Designing a minibinder against a PqqD family protein

A phenylalanine sits on a helix of our target, a PqqD family protein from Micrococcaceae, at one end of a site that runs on across strands and loops. We approach it with a 71-residue minibinder. Every structure and effect here comes from computer prediction, judged at the interface, and none is measured.

The target sequence: MDKWYRPSGIAFELCEEAVYVLDLRDLQGDLRPRALQGPAAAIWLTLGTVDSPCPELDLVKSVAEEYGMELHEIEGPALDFLRDLESAGLAERMHA

The starting binder: NEEFEVEDFFKFDKPLLKIIIKIIKQHFKDAKDESKSTIERRIKKIISALQKKLGINIDEEEEEEIIEEVL

Predicted starting complex, target first:
């Protein structure tokens, strides 16, 4: 089962129910600001660390429960979002 | 879909500059082994990149405040 974590050094700020993410680690890369809201913000805040990565199922279950959704309703979109974060270097997966 | 929304927060007015300042400060939180002049040069590079790539203008007074809060 895949586990997910935020790489160290990614700056973000929670303000008025949105999570503002701006990765300043590599200014030559794609410097793209993000404002995450709702389930996206919840996923971001639930990601683990490299030392304590979060199991993918726990991530999806946590967000589904918070938003009163069934797993089948949110699993696909949540995984797509996790892959988008991974593609941007904002999340990494660890296979145990 | 509205469930997983990502927005470009740099299209908002001045209140977002406070968020940018907090993000820059957080970026340097663990930079205790770097000299003050090195940190200052890195801040100036970040501000230049924000201007060039995102069109965000941080004036001289704001830049100085960022440097003081980080150092």
């Amino acid at each position: 089962m895949d586990k997910w974590y935020r790489p160290s050094g990614i700056a973000f700020e929670l303000c008025e129910e949105a999570v503002y993410v701006l990765d300043l680690r590599d200014l030559q890369g794609d410097l793209r600001p993000r404002a995450l809201q709702g389930p996206a913000a919840a996923i971001w805040l639930t990601l683990g660390t490299v030392d304590s990565p979060c199991p993918e199922l726990d991530l999806v279950k946590s967000v589904a429960e918070e938003y009163g959704m069934e797993l089948h309703e949110i699993e696909g979109p949540a995984l797509d979002f996790l892959r988008d974060l991974e593609s941007a270097g904002l999340a990494e997966r660890m296979h145990a | 879909n509205e469930e997983f929304e990502v927005e470009d927060f740099f299209k908002f007015d001045k209140p977002l500059l406070k968020i940018i300042i907090k993000i820059i400060k957080q970026h340097f939180k663990d930079a205790k082994d770097e000299s003050k002049s090195t940190i200052e040069r890195r801040i100036k590079k970040i501000i230049s990149a924000l201007q060039k790539k995102l069109g965000i203008n941080i004036d001289e007074e704001e830049e100085e405040e960022i440097i003081e809060e980080v150092l």

That phenylalanine is target F81. The binder's opening loop lies against it and runs alongside target A35. Binder helix 1 covers the strands carrying target A11, E13 and Y20, while helix 2 meets the target loop from L27 to P33. In each round a script mutates the best binder so far, which we call the template.

1. We begin with V6->A + L16->M + K22->I + I24->Q, which is computed to be strongly unfavorable. In the template, binder V6 rests against target R34, L36 and F81, binder L16 touches target Y20, and binder K22 forms a salt bridge with target E13. The model cannot place the variant reliably. Lost nonpolar bulk and a lost charge pair are both plausible causes.

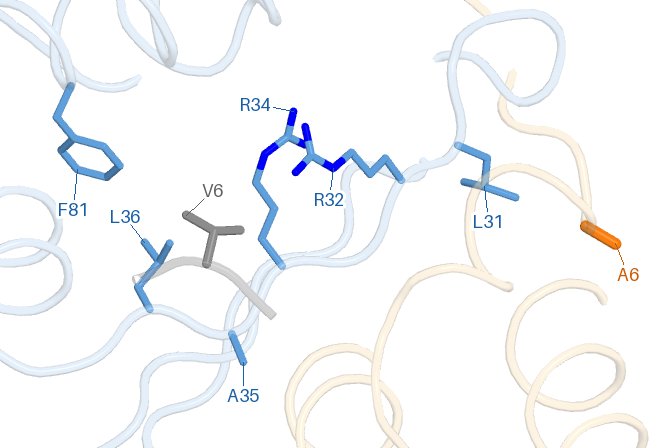
V6->A, laid onto the template's pose, near target R34, L36 and F81, with the old side chain gray, the new one orange and target residues blue. In every panel, a dashed line is a polar contact in that particular model; only those that persist from model to model count as bonds in the text.

2. E5->V + D8->W + Q26->I + H27->K is far inferior by the score, again without a dependable pose. Binder E5 and D8 hardly reach the target, but on helix 1, Q26 hydrogen-bonds to the backbone of target F12 and H27 leans on target L24. Isoleucine cannot make that bond, and lysine brings charge near a leucine; either may matter.

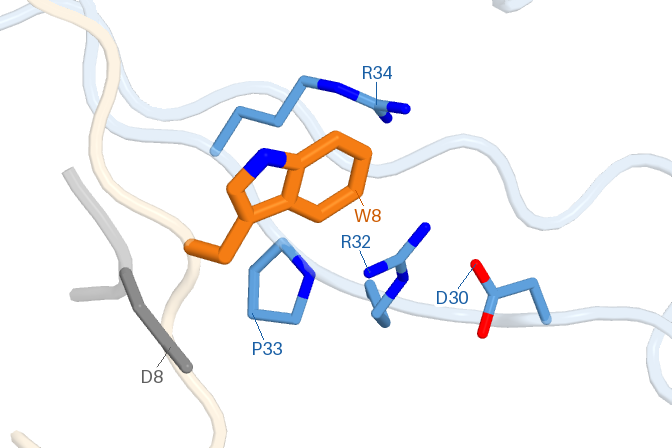
D8->W beside target R32, P33 and R34.

3. E7->D + D8->W + A49->T + L54->Y makes a binder much less likely to bind, by the model. Binder W8 reaches target R34 and F81, and binder Y54 hydrogen-bonds to the backbone of target D30 and R32. But binder position 7 loses its backbone bond to target A35, and binder Q26 its bond to target F12. The new aromatic contacts may come at the expense of the existing alignment.

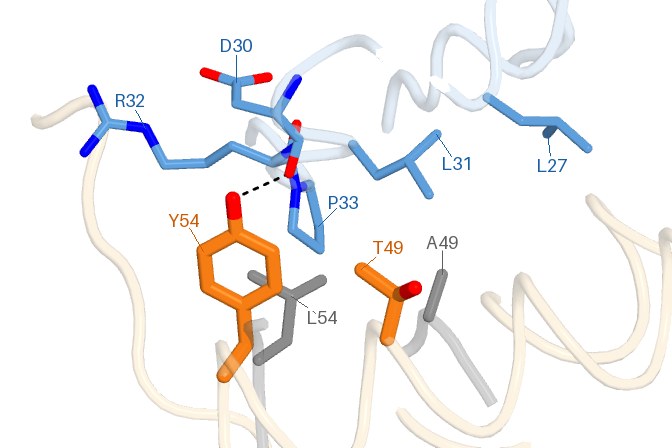
L54->Y and A49->T along target L27 and D30 to P33.

4. The pair F4->V + L54->I is predicted to be damaging. Binder F4 fills a nonpolar pocket lined by target P39, A40, I43, I74, P77, A78 and F81, whereas valine only grazes Q37 and A40. On helix 2, binder I54 keeps the leucine's contacts with target L31 and P33. The vacated pocket is therefore the likelier cause.

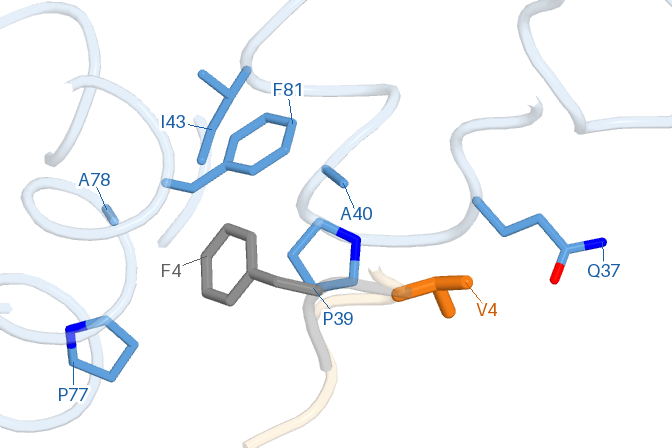
F4->V among target P39, A40, I43, P77 and F81.

5. With F9->I + I19->F + K22->H, the score is far inferior and the binder's placement is uncertain. Binder F9 and I19 both touch target Y20 in the template, and I19 also meets target C15. Reshaping both while weakening the positive charge opposite target E13 may unsettle this face.

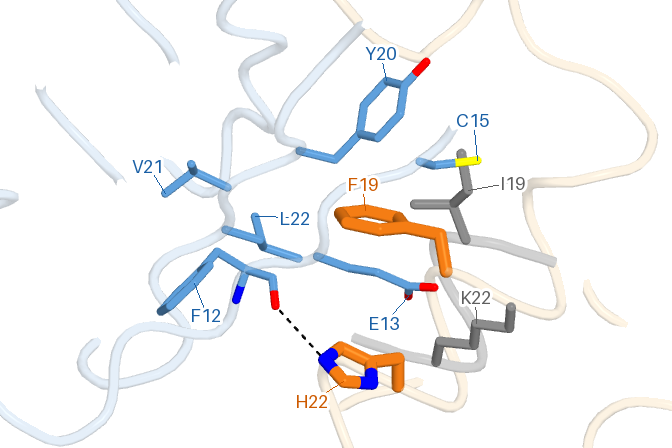
I19->F and K22->H near target E13, C15 and Y20.

6. The model finds I19->V + I24->V + I46->F much less likely to bind, and offers no trustworthy pose. The valines shorten helix 1 side chains that face target C15, Y20 and L24. On helix 2, a rigid ring replaces the isoleucine lying against target L24 and L27. All three stay nonpolar, so shape, or the binder's own folding, may be at issue.

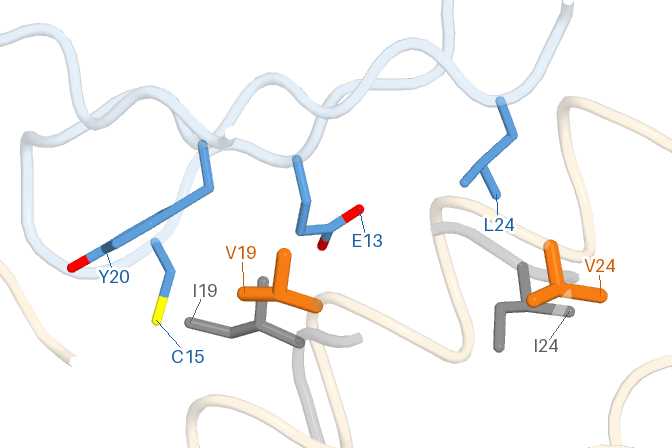
I19->V and I24->V, laid onto the template's pose, near target C15, Y20 and L24.

7. Next, L16->W + K22->D + K53->L is predicted to be severely damaging, with no convincing complex. Binder K53 hydrogen-bonds to the backbone of target L27, Q28 and G29, which a leucine side chain cannot do. Aspartate at binder 22 would face the like charge of target E13, and tryptophan might crowd target Y20.

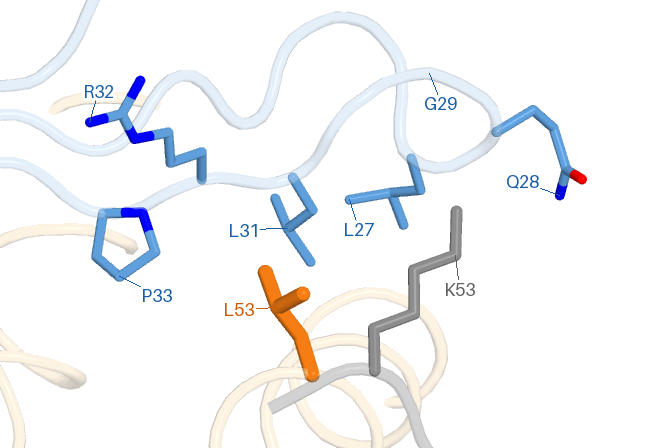
K53->L, laid onto the template's pose, beside target L27, Q28, G29 and L31.

8. V6->A + A49->R + L50->I is computed to be highly unfavorable, and its pose is unresolved. Alanine again withdraws binder position 6 from target L36 and F81. On helix 2, a long charged residue replaces the alanine touching target L27, while binder L50 has little contact to lose. Suspicion falls on V6->A, though neither of its appearances isolates it.

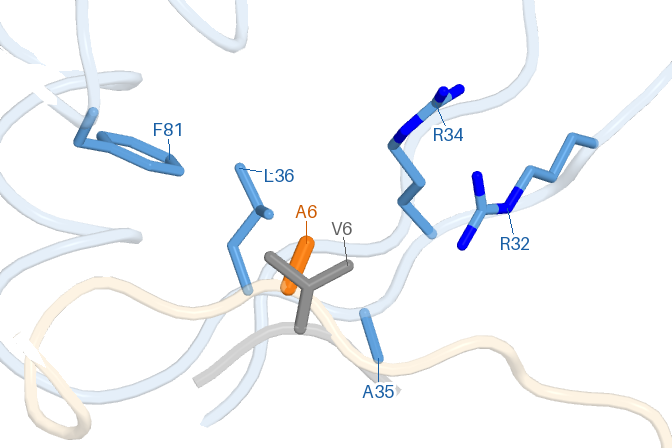
V6->A near target R34, L36 and F81.

9. By the score, E5->G + I46->L + L54->V is far inferior. Binder G5 gains a backbone hydrogen bond with target Q37, binder L46 keeps target L24 and L27, and binder V54 trades target P33 for R32. Elsewhere, binder V6 loses target R34, and binder Q26 leaves target A11 and F12. These mixed changes do not clearly explain so large a drop.

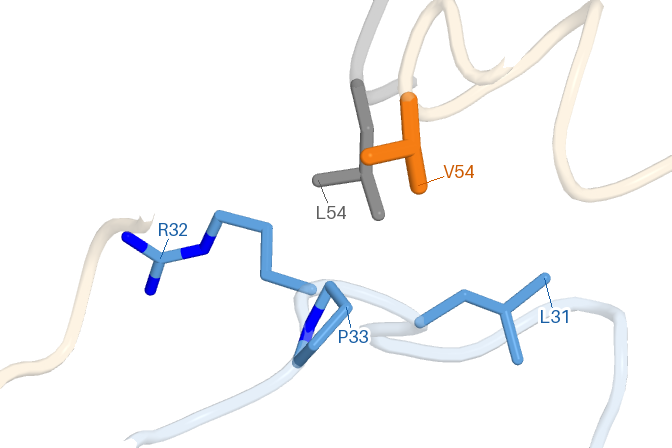
L54->V near target L31, R32 and P33.

10. E5->V + F10->I is computed to be favorable and becomes the template. Binder E5 only brushes target A40, but valine lies against target Q37 and forms a backbone hydrogen bond with it. Binder I10 keeps the phenylalanine's contact with target P33. Valine favors an extended backbone, which may help the loop follow the target strand. Its presence in round 2 reminds us that a losing set need not condemn each member.

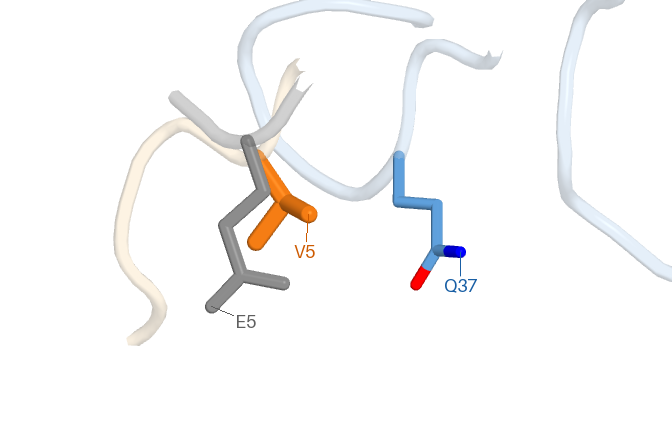
E5->V beside target Q37.

11. On this new template, E2->W + E3->K + F9->Y + L16->I is inferior by the score. Binder W2 finds target M69, I74 and P77, while position 3 remains marginal. However, binder F9 lies across target Y20 and P33 to A35, and tyrosine merely skims P33. Binder I16 also loses target Y20. These central losses seem to outweigh the gain at the chain's tip.

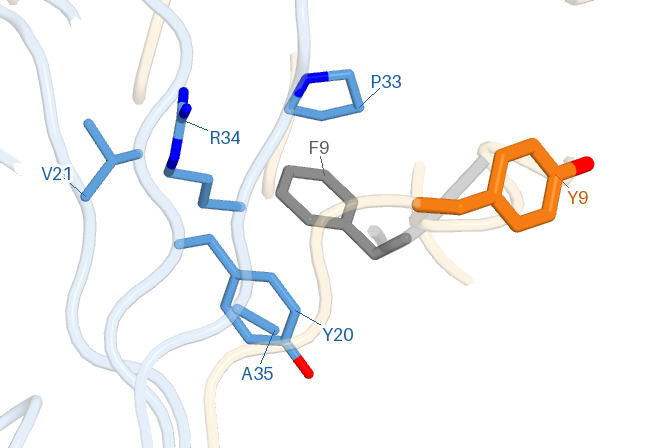
F9->Y near target Y20, P33, R34 and A35.

12. The set F4->I + V6->Q + F9->I + Q26->K is predicted to be very damaging. Binder I4 keeps target P39, I74 and P77 but no longer reaches I43 or F81. Polar Q6 makes only glancing contact, and binder I9 has no lasting partner. Although binder K26 pairs with target E13, the pose moves and the backbone bonds to target A35 and Q37 disappear. The loop probably depends on its nonpolar anchors to stay aligned.

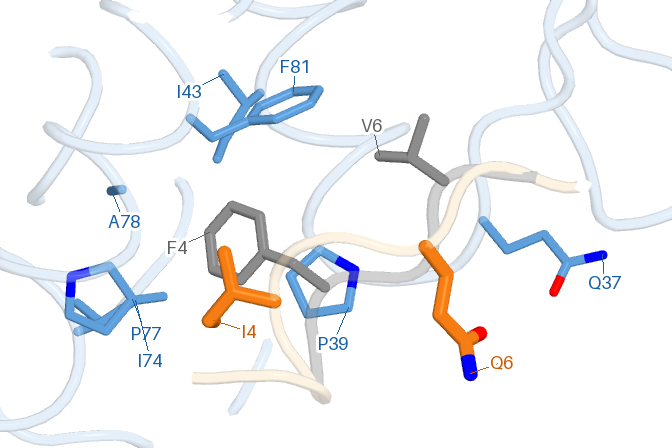
F4->I and V6->Q near target Q37, P39, I43, P77 and F81.

13. V6->I + E7->I + I46->T + L54->R is more likely to bind, by the model, so all four carry forward. Binder I6 keeps target R34, L36 and F81 and extends to D84 and L85. Binder I7 retains the backbone bond to target A35 and adds contact with A35 and Q37, though binder V5 loses its bond to Q37. On helix 2, T46 still touches target L24 and L27, and R54 engages target D30 through a salt bridge and a bond to its backbone, despite the nearby positive charge of target R32. Fuller nonpolar contact and new polar pairing may both contribute.

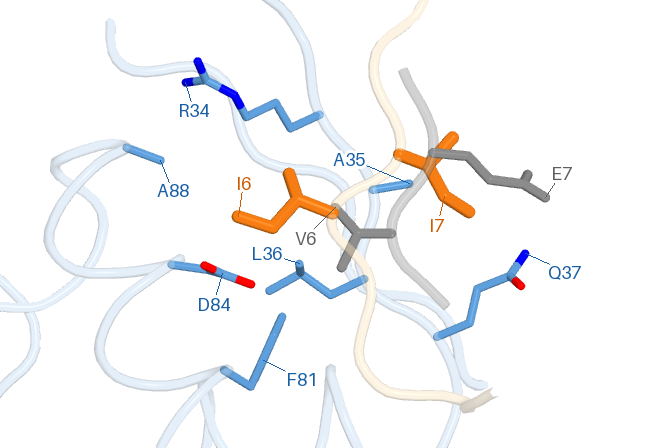
V6->I and E7->I against target R34 to Q37, F81 and D84.

14. For F12->W + A49->V + K53->R + R54->Q, the computed effect is unfavorable. Binder V49 gains firmer contact with target L27 and L31, and binder R53 preserves the bonds to the backbone of target Q28 and G29. Binder Q54 still bonds to the backbone of target D30 but cannot form the salt bridge, while binder W12 loses target P33. Those losses may account for the decline.

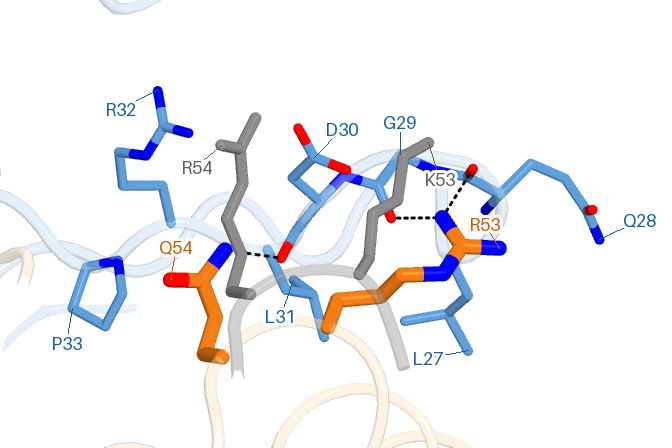
R54->Q and K53->R along the target loop from L27 to P33.

15. D8->Q + F9->L + L16->E + I19->L comes out far inferior by the score. Binder D8 has a salt bridge to target R34 in this template, and glutamine gives it up. Binder E16 leaves target Y20, and binder L19 keeps Y20 but loses E13 and C15. The loop appears to slide: binder L9 now meets target L36 and L90, and binder F4 loses target A40, I43 and F81.

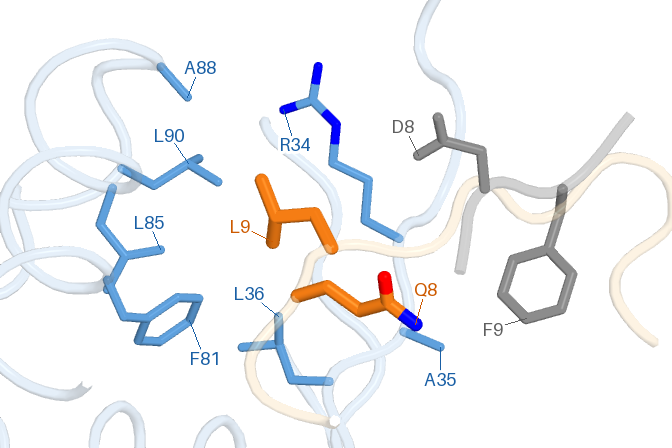
F9->L and D8->Q, with the old binder laid onto the new pose, near target R34, L36, F81 and L90.

16. A large unfavorable effect is computed for V5->F + T46->W. Binder position 5 touches the target only lightly with either side chain. Tryptophan at binder 46 exchanges target L24 and L27 for L31, while binder L50 loses target L22 and binder F4 loses target A40. The added bulk may displace helix 2, but the contacts only partly explain the result.

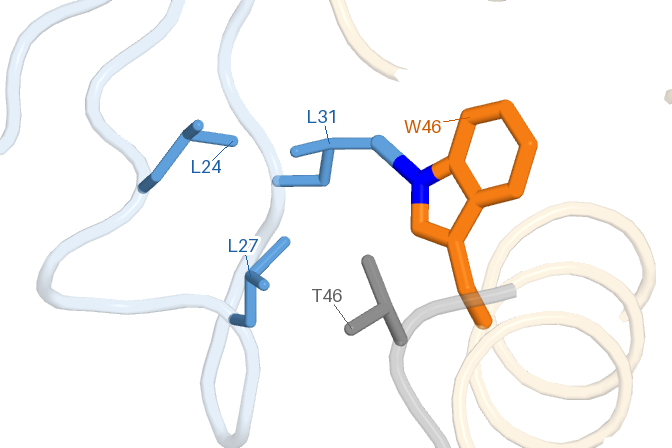
T46->W near target L24, L27 and L31.

17. L50->F + R54->K + I56->T leaves the binder much less likely to bind, by the model. Binder F50 keeps target L31 but loses L22. Binder K54 holds none of arginine's contacts with target D30 to R32, and binder T56, just past helix 2, lets go of target P33. This end of the interface seems to loosen as a whole.

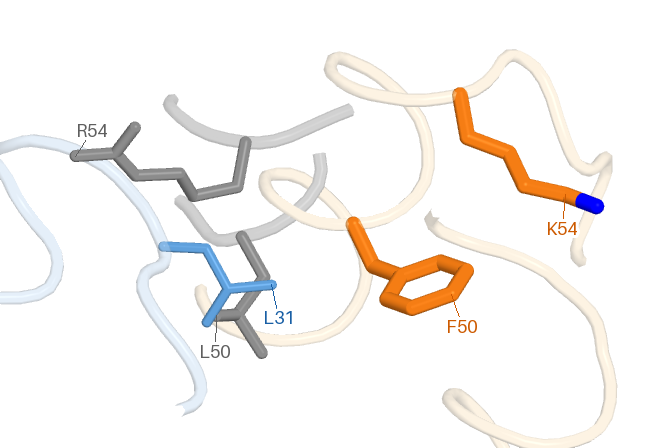
R54->K and L50->F, with the old binder laid onto the new pose, near target L31.

18. F9->V + I23->A + H27->F is predicted to be advantageous, and it becomes the template. Binder V9 gives up target Y20 and A35 but gains a backbone hydrogen bond with P33. Binder A23 stays against target A11 to E13 while releasing Y20 and L22, and binder I20 picks up L22. Binder F27 adds target G9 and I10 to the histidine's A11 and L24. Smaller side chains may let the binder settle closer as the ring covers more surface, though no mutation is tested alone.

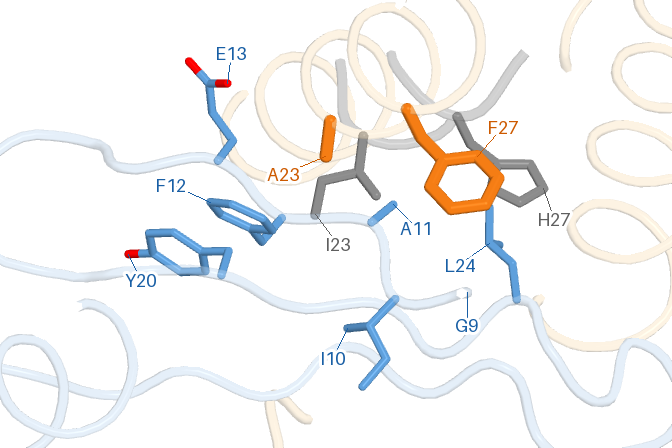
I23->A and H27->F against target G9 to E13, Y20 and L24.

19. L16->A + R54->K is inferior by the score. Alanine loses the hold of binder L16 on target Y20 and P33, and binder I20 loses target L22 and P33. Lysine bonds to the backbone of target L31 rather than D30 and no longer touches R32. Arginine's salt bridge is already absent from this template, so the nonpolar losses or the altered hydrogen bonding are likelier explanations.

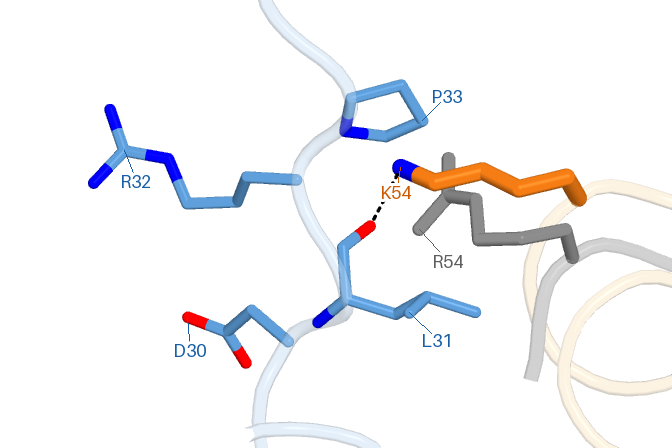
R54->K beside target D30, L31 and R32.

The best design is that of round 18, far superior to the start by the score and with a confidently predicted interface. It carries E5->V + V6->I + E7->I + F9->V + F10->I + I23->A + H27->F + I46->T + L54->R.

Its sequence: NEEFVIIDVIKFDKPLLKIIIKAIKQFFKDAKDESKSTIERRIKKTISALQKKRGINIDEEEEEEIIEEVL

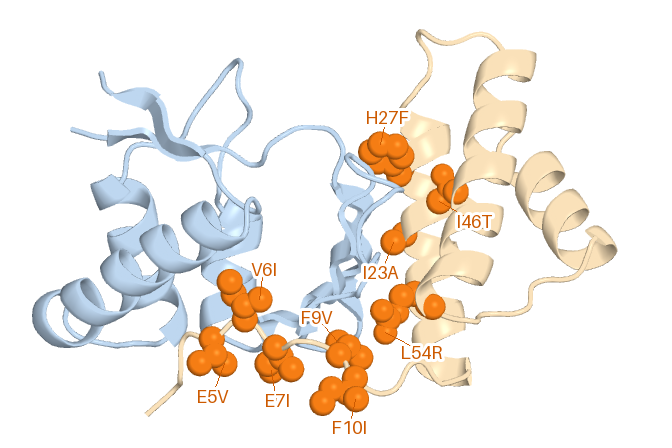
The whole final complex, with the target pale blue, the binder pale orange and side chains that differ from the start as orange spheres.

So what does this target want? In the binder's opening loop, the predictions favor phenylalanine at 4, filling the pocket by target I43 and F81, and isoleucine at 6, reaching target L36 and L85. They favor isoleucine at 7 and valine at 9, whose backbones bond to target A35 and P33, with aspartate at 8 facing target R34.

On binder helix 1, they favor leucine at 16 and isoleucine at 19 against target Y20, with lysine retained at 22 beside target E13. A small residue at 23 goes together with phenylalanine at 27, which covers target G9 to A11 and L24. On helix 2, they favor leucine at 50 against target L31, and lysine at 53 and arginine at 54 to donate hydrogen bonds to the target loop's backbone.

The predictions argue against replacing the ring at binder 4 with an aliphatic side chain, making 6 smaller or polar, changing the leucine at 16, or placing large aromatics at 46 or 50. Because these mutations come in groups, each preference is an inference, and whether any of these designs binds remains for experiment to show.